User: One arginine on this target meets both an acid and another arginine from the binder, so it is a good place to start reading the interface. The target is EptO, a GspS-family pilot lipoprotein variant of the type II secretion system from Escherichia coli, and the binder is a nanobody. Both chains are numbered sequentially.
Target sequence: STVPPSEQLEKMASIVSATRYLKMRCNRSDLPDEQSILNVANRIAIGKGWQSLTQEDIRKHSDDIYVRLTRDSTPEYIKCREFNRRLVPFIGELLARGRG
Starting nanobody: QVQLQESGGGLVQAGGSLRLSCAASGGTISNLHMAWFRQAPGKAREFAAGIHAVSGSTDYEDSVKGRFTISRDNAKNTMYLQMNSLKPEDTAVYYCAARSLTRLFGLRGESEYQYWGKGTQVTVSS

Predicted starting complex, target first:
Amino acid sequence: STVPPSEQLEKMASIVSATRYLKMRCNRSDLPDEQSILNVANRIAIGKGWQSLTQEDIRKHSDDIYVRLTRDSTPEYIKCREFNRRLVPFIGELLARGRG
Amino acid sequence: QVQLQESGGGLVQAGGSLRLSCAASGGTISNLHMAWFRQAPGKAREFAAGIHAVSGSTDYEDSVKGRFTISRDNAKNTMYLQMNSLKPEDTAVYYCAARSLTRLFGLRGESEYQYWGKGTQVTVSS
């Protein structure tokens, strides 16, 4: 993998942030808490060979992104629609692990 | 509706420098992932450089890495591309592009960009 660490962080933090947005703002109460979301994101990063990322780095950056998502002027229904569409694989992984 | 306007293109000799500007209106650039794409004559438009909205982290196509620097000035709502050590193969129309931070993954995907400038010509003579 040639993906630089900053792009690795941006991707995983964006996934965590958007999933949290789905839970808090898009009626996805079926999604687990933030720690569970972080655990799954971290496992995915490790599986990709992205072992330089720490869970704390992902959490900190995802908090920054989350604040920006809540302040973004895009209509909420569009955010919810786009995040649901884009996060299908991650949500699938997240919910499978939450059942186990 | 975000609108983007490029400026700073022109004719320059090989080895020279140019700075492109992309002024944004109708949206705040700190909330947008932004990029420069370029299209050489007879070729497909390709990613040159991009910058993430929140982190400000950057990505560069290999052929420009070390020579081009993307940056932004949030106070002026303007993105820049500093182009140094220009080569004839850098000749292209350069487009600034922007997308919502809700378009989550990667800077390189041309189809993810919602807003586009009209382009500015850069010509590098040998």
């Amino acid at each position: 993998s040639t993906v630089p660490p900053s792009e690795q962080l941006e991707k995983m933090a964006s996934i965590v942030s958007a999933t949290r947005y789905l839970k808090m703002r898009c009626n996805r109460s079926d999604l687990p808490d933030e720690q569970s979301i972080l655990n799954v994101a971290n496992r995915i990063a490790i599986g990709k060979g992205w072992q330089s990322l720490t869970q704390e780095d992902i959490r900190k950056h995802s908090d920054d992104i989350y604040v920006r998502l809540t302040r973004d002027s895009t209509p909420e229904y569009i955010k919810c629609r786009e995040f649901n569409r884009r996060l299908v694989p991650f949500i699938g992984e997240l919910l499978a692990r939450g059942r186990g | 509706q975000v609108q983007l306007q490029e400026s700073g293109g022109g004719l320059v000799q090989a080895g020279g420098s140019l700075r492109l500007s992309c002024a944004a209106s109708g949206g705040t650039i700190s909330n947008l992932h932004m990029a420069w794409f370029r299209q050489a004559p007879g070729k497909a438009r390709e990613f040159a450089a991009g910058i993430h909205a929140v982190s400000g982290s950057t990505d560069y196509e290999d052929s420009v890495k070390g020579r081009f620097t993307i940056s932004r000035d949030n106070a002026k709502n303007t993105m820049y591309l500093q182009m140094n050590s220009l080569k004839p193969e850098d000749t292209a129309v350069y487009y600034c592009a922007a997308r919502s931070l809700t378009r989550l993954f990667g800077l390189r995907g041309e189809s993810e960009y919602q807003y586009w400038g009209k382009g500015t010509q850069v010509t590098v003579s040998s």
Which residues meet where?

Model: That arginine is target Arg86. Binder Glu112, in CDR3, forms a salt bridge with it, while binder Arg103 brings a like charge close. Elsewhere in CDR3, Leu101, Thr102, Leu104 and Phe105 pack along the target's helices. CDR2 covers target Glu7 and Glu10 with His52 and Ser55, and Val54 sits among His61, Asp64, Ile65 and Arg68. Every structure and every binding outcome here is a computer estimate drawn from predicted interfaces; none has been measured.

User: Take asparagine 31 to tyrosine in CDR1 together with glutamate 112 to tryptophan in CDR3. After this pair, is binding to the target going down?

Model: Yes, it is predicted to go down, by a large margin, so the starting design stays the incumbent. Asn31 only grazes target Arg68 and Asp72, whereas Glu112 holds the salt bridge with Arg86. Tryptophan has no charge to offer that arginine, which may be part of the loss. The mutant has no reliable predicted placement, though, and the two substitutions are not separated.

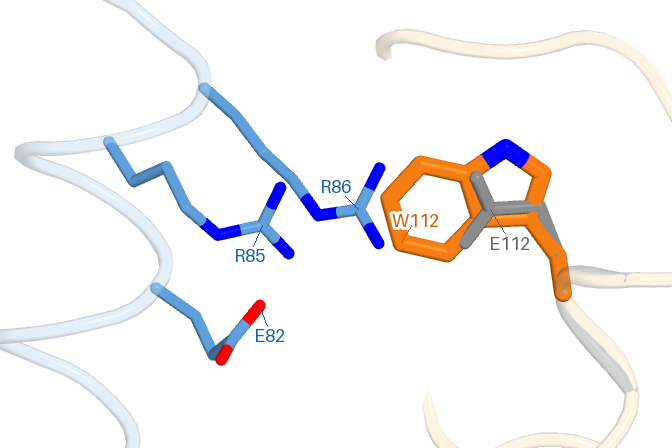
Glutamate 112 to tryptophan, with the old side chain gray, the new one orange and target residues Glu82, Arg85 and Arg86 blue, laid onto the earlier design's pose. Only one of the repeated predictions is pictured each time, with dashes for its possible hydrogen bonds; only those that persist from model to model count as bonds in the text.

User: Now two CDR3 substitutions on the starting design: threonine 102 to asparagine and leucine 104 to methionine. Would they leave the binder binding the target any differently from the incumbent?

Model: Yes, far more weakly, by prediction, and neither is kept. Thr102 packs against target Lys79 and Phe83; Leu104 lies against Ala18, Phe83, Arg86 and Leu87. Asparagine is more polar than threonine and may suit the neighborhood of Phe83 less well. What replaces the old contacts is unknown, because the model cannot settle on a pose, and the blame cannot be divided between the two.

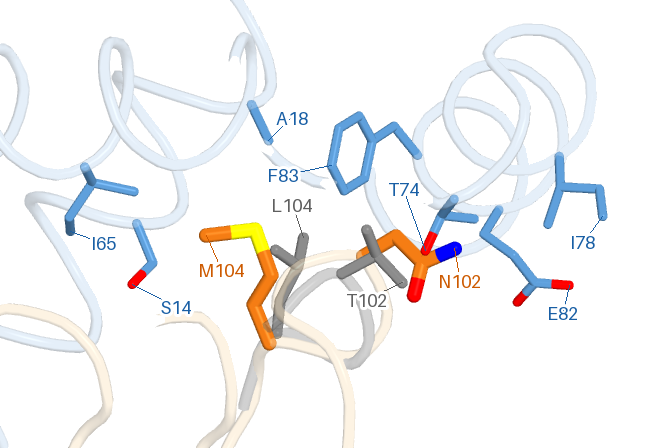
Leucine 104 to methionine and threonine 102 to asparagine, near target Ala18, Thr74, Phe83 and Leu87's neighbor Glu82.

User: Next, valine 54 to tyrosine in CDR2, alone. Would it tighten or loosen the grip on the target?

Model: Loosen it, the prediction says, and the incumbent is unchanged. Val54 is a small greasy side chain packed among target His61, Asp64, Ile65 and Arg68. Tyrosine is much bulkier, and the space there may not take it. That remains a guess from size, since the mutant's own contacts are not predicted with any confidence.

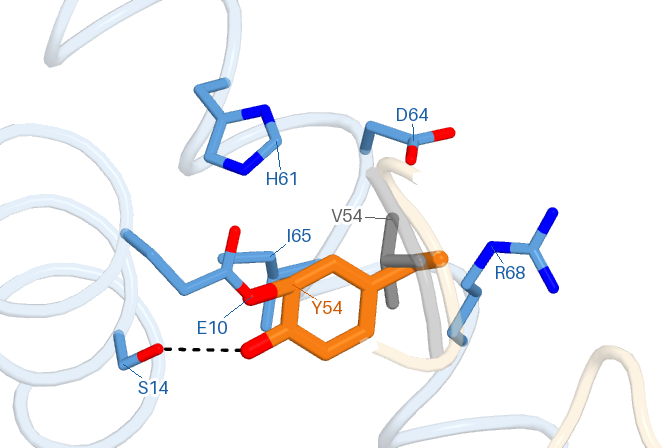
Valine 54 to tyrosine, near target His61, Asp64, Ile65 and Arg68.

User: Right beside it is serine 55. Does serine 55 to threonine make this a weaker binder of the target?

Model: Yes, a weaker binder, according to the model, so serine stays. Ser55 hydrogen-bonds to target Glu10. Threonine keeps a hydroxyl but adds a methyl group, so the extra bulk is a possible cause. With no trustworthy pose for the mutant, whether the bond to Glu10 survives cannot be said.

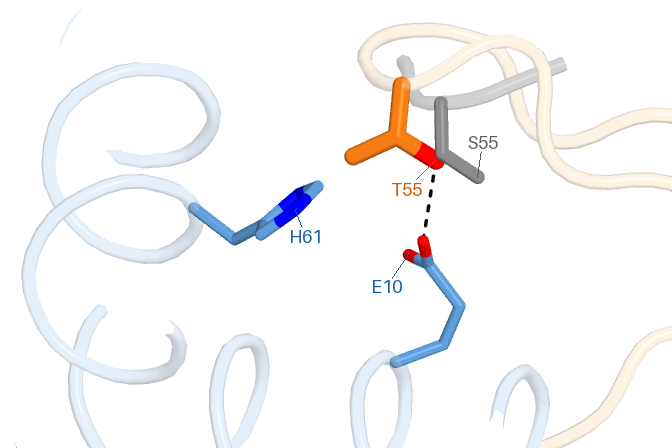
Serine 55 to threonine, near target Glu10 and His61.

User: Staying in CDR2, consider histidine 52 to tyrosine. After it, is binding to the target going down?

Model: No, it is predicted to go up instead, and by a large margin. This mutant becomes the incumbent, carrying Tyr52 forward. Histidine hydrogen-bonds to target Glu7 and packs on Glu7 and Glu10; tyrosine does exactly the same. The larger aromatic ring may cover the two glutamates better while its hydroxyl still serves their polar groups, but the contacts alone do not account for so big a gain. Leu104 even loses its packing on Leu87.

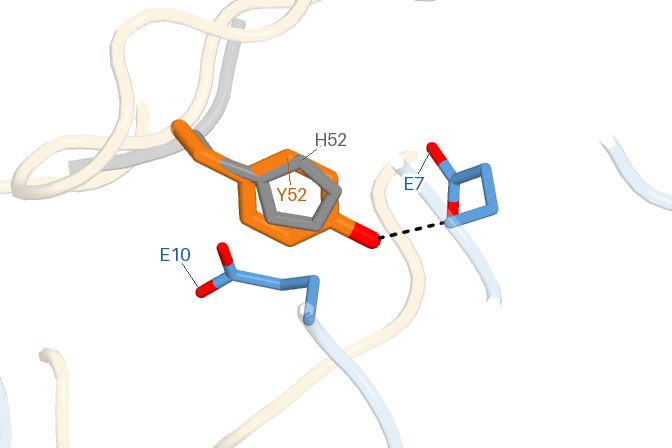
Histidine 52 to tyrosine, near target Glu7 and Glu10.

User: With Tyr52 in place, try serine 100 to glycine in CDR3. Would that leave the binder binding the target any differently from the incumbent?

Model: No, essentially no differently, by prediction, and the incumbent keeps Ser100. The serine hydrogen-bonds to target Asp72, and glycine, with no side chain, gives that up. Small shifts accompany it: Thr102 gains a backbone hydrogen bond to Arg86, and Leu104 stops packing there. The bond to Asp72 probably contributes little overall.

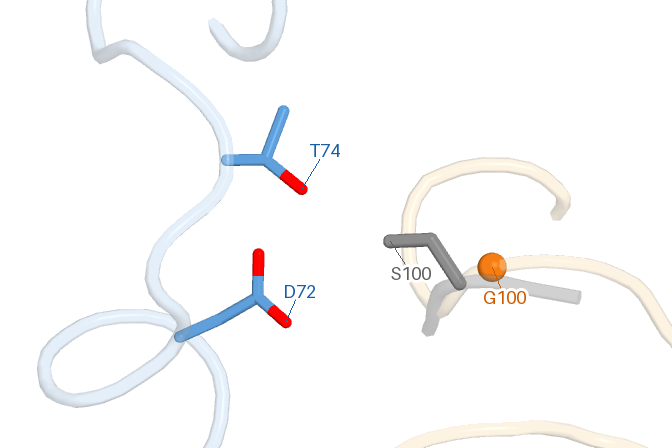
Serine 100 to glycine, near target Asp72 and Thr74.

User: Then a pair: serine 30 to tyrosine in CDR1 and leucine 104 to proline in CDR3. Would it tighten or loosen the grip on the target?

Model: Loosen it, in the model's estimate, so neither is adopted. Tyr30 keeps the backbone hydrogen bond to target Arg68 and adds a side-chain bond and packing there. Leu104, however, packs on Ala18, Phe83 and Arg86, while proline reaches only Ser14. That lost greasy contact may outweigh the gain at Arg68, though the pair does not prove which substitution is responsible.

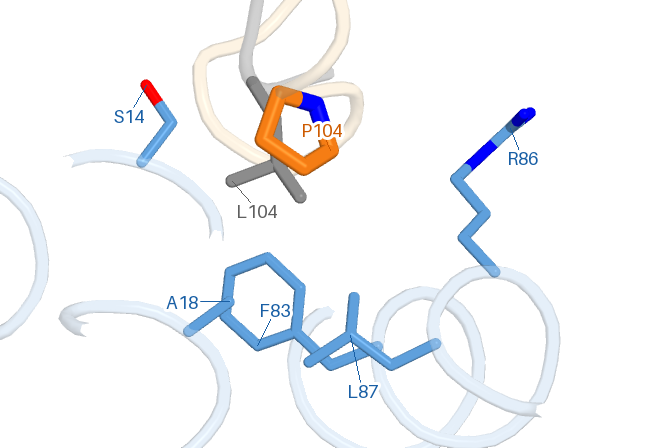
Leucine 104 to proline, near target Ser14, Ala18, Phe83, Arg86 and Leu87.

User: Back to threonine 102, this time to tryptophan and on its own. Does that make this a weaker binder of the target?

Model: Yes, a weaker binder, as predicted, and the threonine remains. Yet tryptophan makes more contacts: hydrogen bonds to target Asp72 and Thr74, and packing on Thr74, Ile78, Lys79, Glu82 and Phe83. Meanwhile Arg103 no longer packs on Arg86. So bulky a side chain may disturb its neighbors, but the longer contact list does not itself explain the loss.

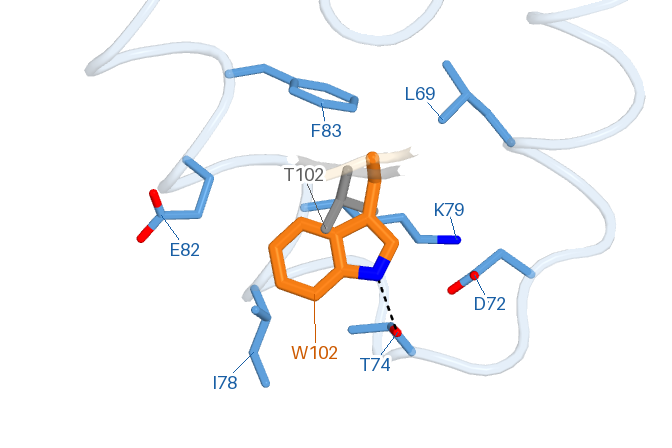
Threonine 102 to tryptophan, near target Asp72, Thr74, Lys79 and Phe83.

User: Farther along CDR3, consider glycine 109 to glutamate. After it, is binding to the target going down?

Model: No, it is expected to stay level, and the incumbent keeps its glycine. Neither Gly109 nor Glu109 has a steady contact with the target. The only change is elsewhere, where Leu104 now packs on target Ser14. A side chain with nothing to touch plausibly matters little.

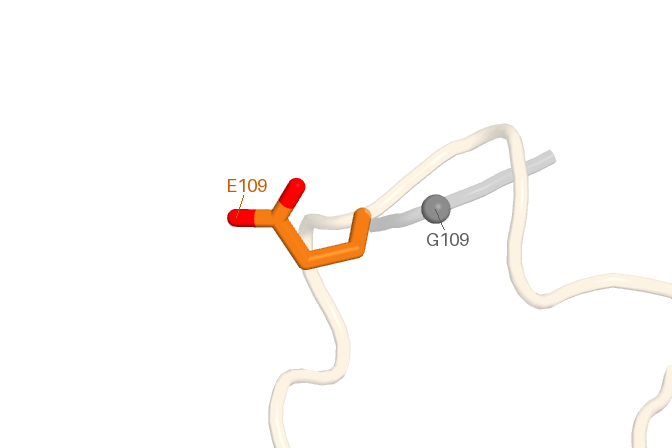
Glycine 109 to glutamate, with no target residue close enough to be drawn.

User: What about leucine 101 to isoleucine, also in CDR3? Would it leave the binder binding the target any differently from the incumbent?

Model: Yes, more strongly, by prediction. The mutant is the new incumbent, with Ile101 joining Tyr52. Leu101 packs on target Arg68; isoleucine packs on both Arg68 and Leu69. Asn31 also gains side-chain hydrogen bonds to Arg68, including its backbone, and to Asp72. The two side chains are equally greasy, so the difference in shape may be what helps the region settle.

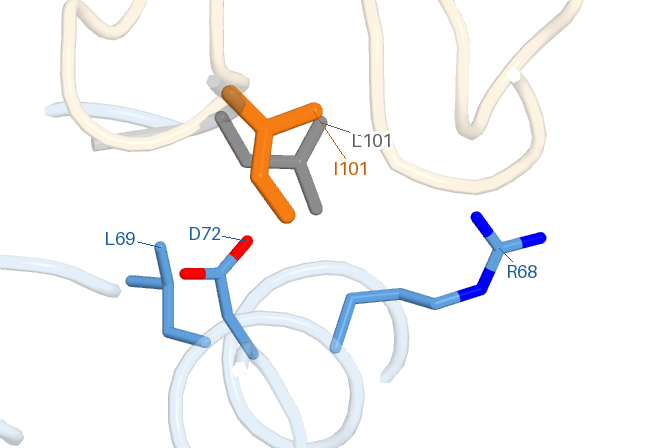
Leucine 101 to isoleucine, near target Arg68, Leu69 and Asp72.

User: On that incumbent, take phenylalanine 105 to methionine in CDR3. Would it tighten or loosen the grip on the target?

Model: Loosen it, the model predicts, so Phe105 stays. The phenylalanine packs on target Glu10, Lys11, Ser14 and Ile15. Methionine is greasy too, but it leaves all four and makes only a glancing contact with Arg86. Asn31 also loses its bond to Asp72. The flat aromatic ring probably covers this patch better than a flexible chain.

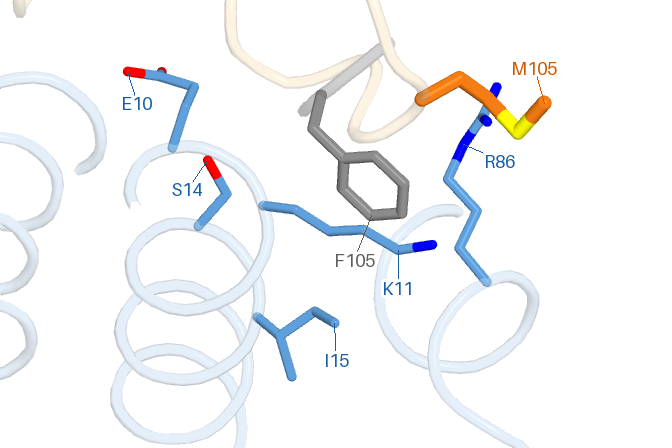
Phenylalanine 105 to methionine, near target Glu10, Lys11, Ser14, Ile15 and Arg86.

User: Since the target shows two glutamates here, consider histidine 33 to arginine in CDR1 with tyrosine 52 to arginine in CDR2. Does the pair make this a weaker binder of the target?

Model: Yes, a much weaker binder, by prediction, and both are dropped. On paper the chemistry looks good: Arg33 forms a salt bridge with target Glu10, and Arg52 forms them with Glu7 and Glu10. But Ser55 loses its hydrogen bond to Glu10, and Asn31 loses its bonds to Asp72 and the backbone of Arg68. Those losses may matter, yet the contacts do not clearly explain so large a drop. Matching charge is evidently not enough.

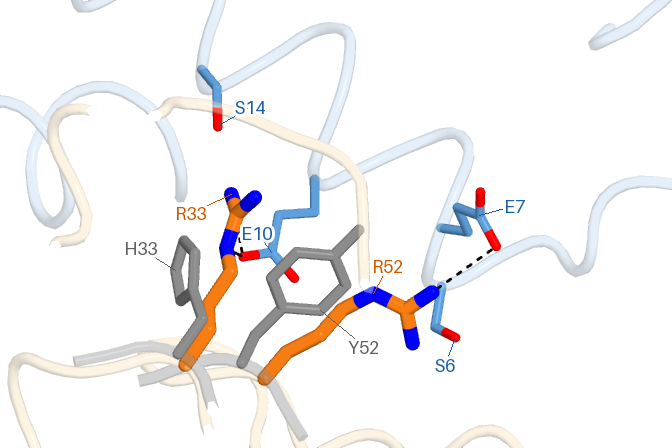
Tyrosine 52 to arginine and histidine 33 to arginine, near target Glu7 and Glu10.

User: Now serine 30 to tyrosine again, paired with arginine 103 to histidine in CDR3. After these, is binding to the target going down?

Model: No, it is predicted to hold level, and the incumbent is retained. Tyr30 again adds a side-chain hydrogen bond and packing on target Arg68. Arg103 packs on Arg86 despite their like charges; His103 still packs there and adds a hydrogen bond. Easing the repulsion might be expected to help, but no net gain appears, and the pair could hide opposing effects.

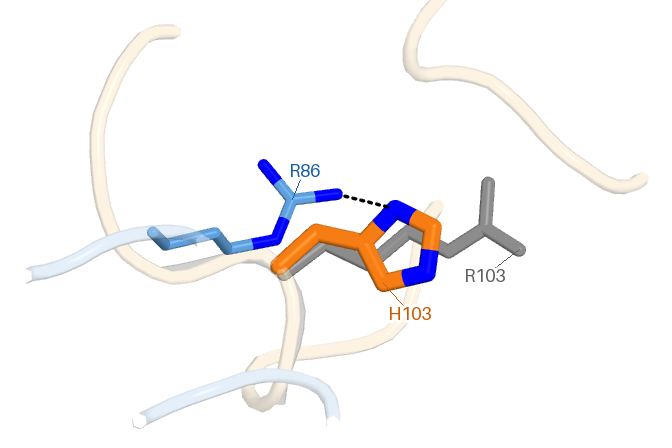
Arginine 103 to histidine, near target Arg86.

User: Next, tyrosine 52 to serine together with phenylalanine 105 to arginine. Would they leave the binder binding the target any differently from the incumbent?

Model: Yes, far more weakly, in the prediction, so neither is kept. Ser52 hydrogen-bonds to target Glu10 but loses Tyr52's bond to Glu7 and its packing on both glutamates. Arg105 gives up Phe105's packing on Glu10, Lys11, Ser14 and Ile15 and brings a like charge near Arg86. Losing two aromatic rings probably hurts, though this mutant cannot apportion the damage.

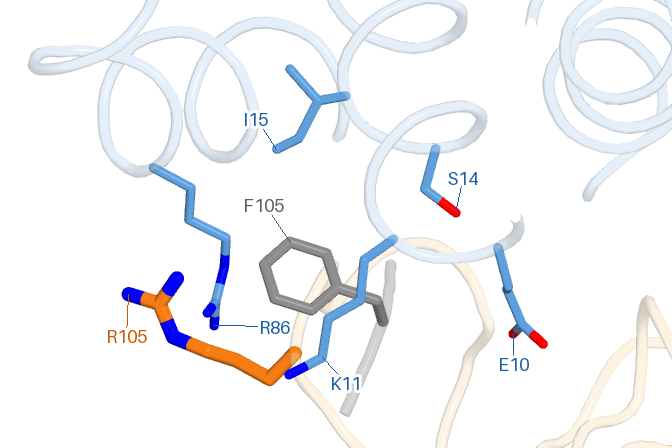
Phenylalanine 105 to arginine, near target Glu10, Lys11, Ser14, Ile15 and Arg86.

User: A subtler change at 52: tyrosine 52 to phenylalanine, with serine 100 to tyrosine. Would it tighten or loosen the grip on the target?

Model: Loosen it, and by a large margin, the model estimates; the incumbent stands. Phe52 still packs on target Glu7 and Glu10 but has no hydroxyl, so the bond to Glu7 goes. Tyr100 merely grazes Asp72, much as Ser100 does. Asn31 also loses its bonds to Asp72 and the backbone of Arg68. The missing hydroxyl may matter beside two acids, but Tyr100 could share the blame.

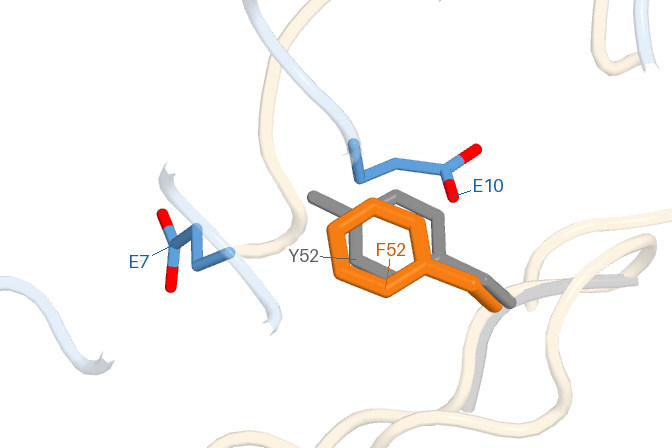
Tyrosine 52 to phenylalanine, near target Glu7 and Glu10.

User: Then tyrosine 52 to serine by itself. Does that make this a weaker binder of the target?

Model: Yes, a weaker binder, by prediction, and Tyr52 stays. Ser52 hydrogen-bonds to target Glu10, but the bond to Glu7 and the packing on both glutamates disappear. A hydroxyl alone seems a poor substitute for a hydroxyl on an aromatic ring. Here the substitution stands alone, so the loss does belong to position 52.

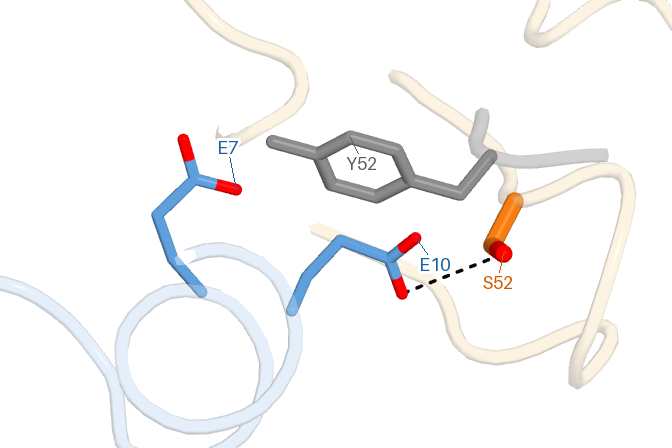
Tyrosine 52 to serine, near target Glu7 and Glu10.

User: Serine 55 to threonine was considered on the starting design. On the present incumbent, with Tyr52 and Ile101, is binding to the target going down after it?

Model: Yes, it is again predicted to go down, and serine is kept. This time the pose is clear: Thr55 retains the hydrogen bond to target Glu10 and adds packing on His61. However, Asn31 loses its bonds to Asp72 and the backbone of Arg68, and Phe105 stops packing on Ser14. The extra methyl may push the fit slightly off, at a cost its own contacts do not show.

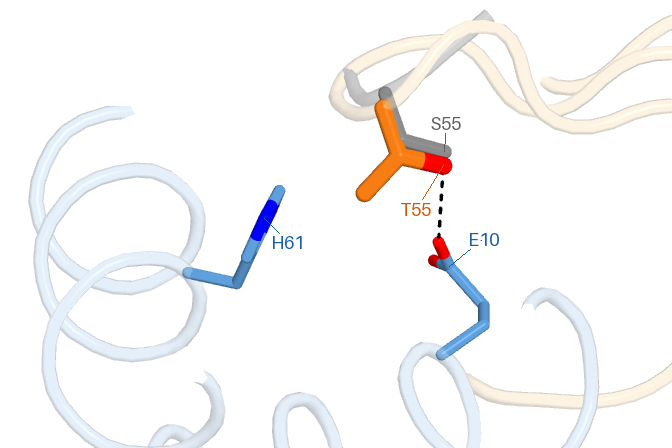
Serine 55 to threonine on the later incumbent, near target Glu10 and His61.

User: Consider histidine 33 to asparagine in CDR1 with threonine 102 to leucine in CDR3. Would they leave the binder binding the target any differently from the incumbent?

Model: Yes, more strongly, by prediction, and this mutant takes over as incumbent with both substitutions. His33 only brushes target Glu10, and Asn33 has no steady contact. Leu102 keeps Thr102's packing on Lys79 and Phe83 and adds Thr74. Its greasier side chain may suit Phe83 better, but the pair leaves the credit unassigned. The gain comes even though Asn31 loses its bond to the backbone of Arg68 and Phe105 its packing on Ser14.

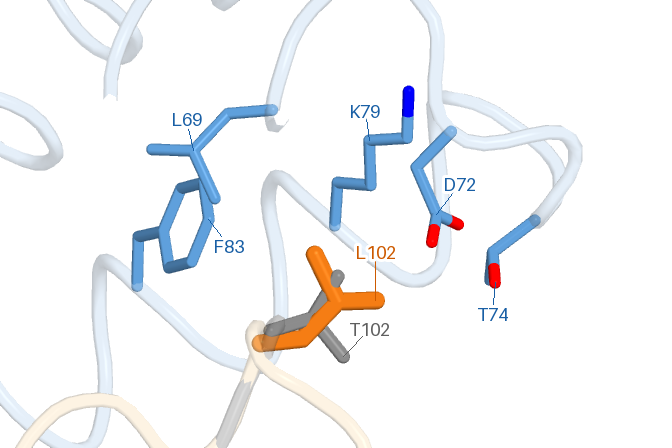
Threonine 102 to leucine, near target Leu69, Thr74, Lys79 and Phe83.

User: Which design ends up best, and what does this target want from a binder?

Model: That last mutant is the overall best, predicted to bind far better than the starting design. It carries Asn33, Tyr52, Ile101 and Leu102.
Final nanobody: QVQLQESGGGLVQAGGSLRLSCAASGGTISNLNMAWFRQAPGKAREFAAGIYAVSGSTDYEDSVKGRFTISRDNAKNTMYLQMNSLKPEDTAVYYCAARSILRLFGLRGESEYQYWGKGTQVTVSS

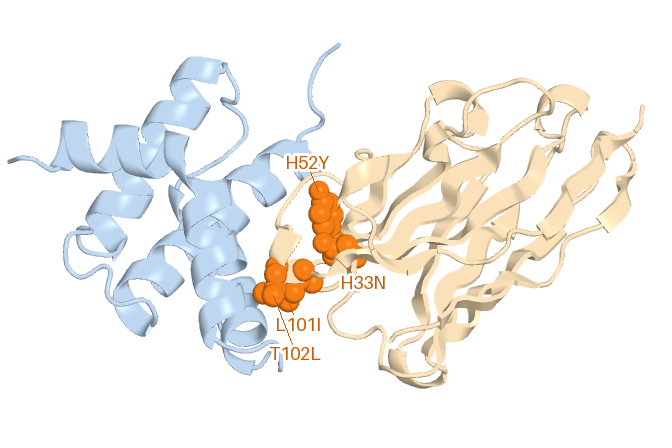
The whole final complex, with the target pale blue, the binder pale orange and the side chains that differ from the start as orange spheres.

The predictions favor a hydroxyl-bearing aromatic at binder position 52, over target Glu7 and Glu10: tyrosine outdoes histidine and serine, while phenylalanine and arginine fare badly in pairs. Position 55 favors serine, whose bond to Glu10 is best left without extra bulk. Position 54 favors a small greasy valine over tyrosine.

In CDR3, position 101 favors isoleucine beside Arg68 and Leu69. Position 102 appears to favor a mid-sized greasy leucine near Lys79 and Phe83, with the doubt that it arrives alongside Asn33; tryptophan is too much. Position 105 wants phenylalanine over Lys11 and Ile15, not methionine, and probably not arginine. Leucine at 104 and glutamate at 112, facing Arg86, look worth keeping, though only paired substitutions test them. Positions 100 and 109 tolerate the single changes tried.

What to avoid is bulk where the fit is close, and trading aromatic packing for charge. Above all, do not just count contacts: several mutants gain some and are still predicted to bind more weakly.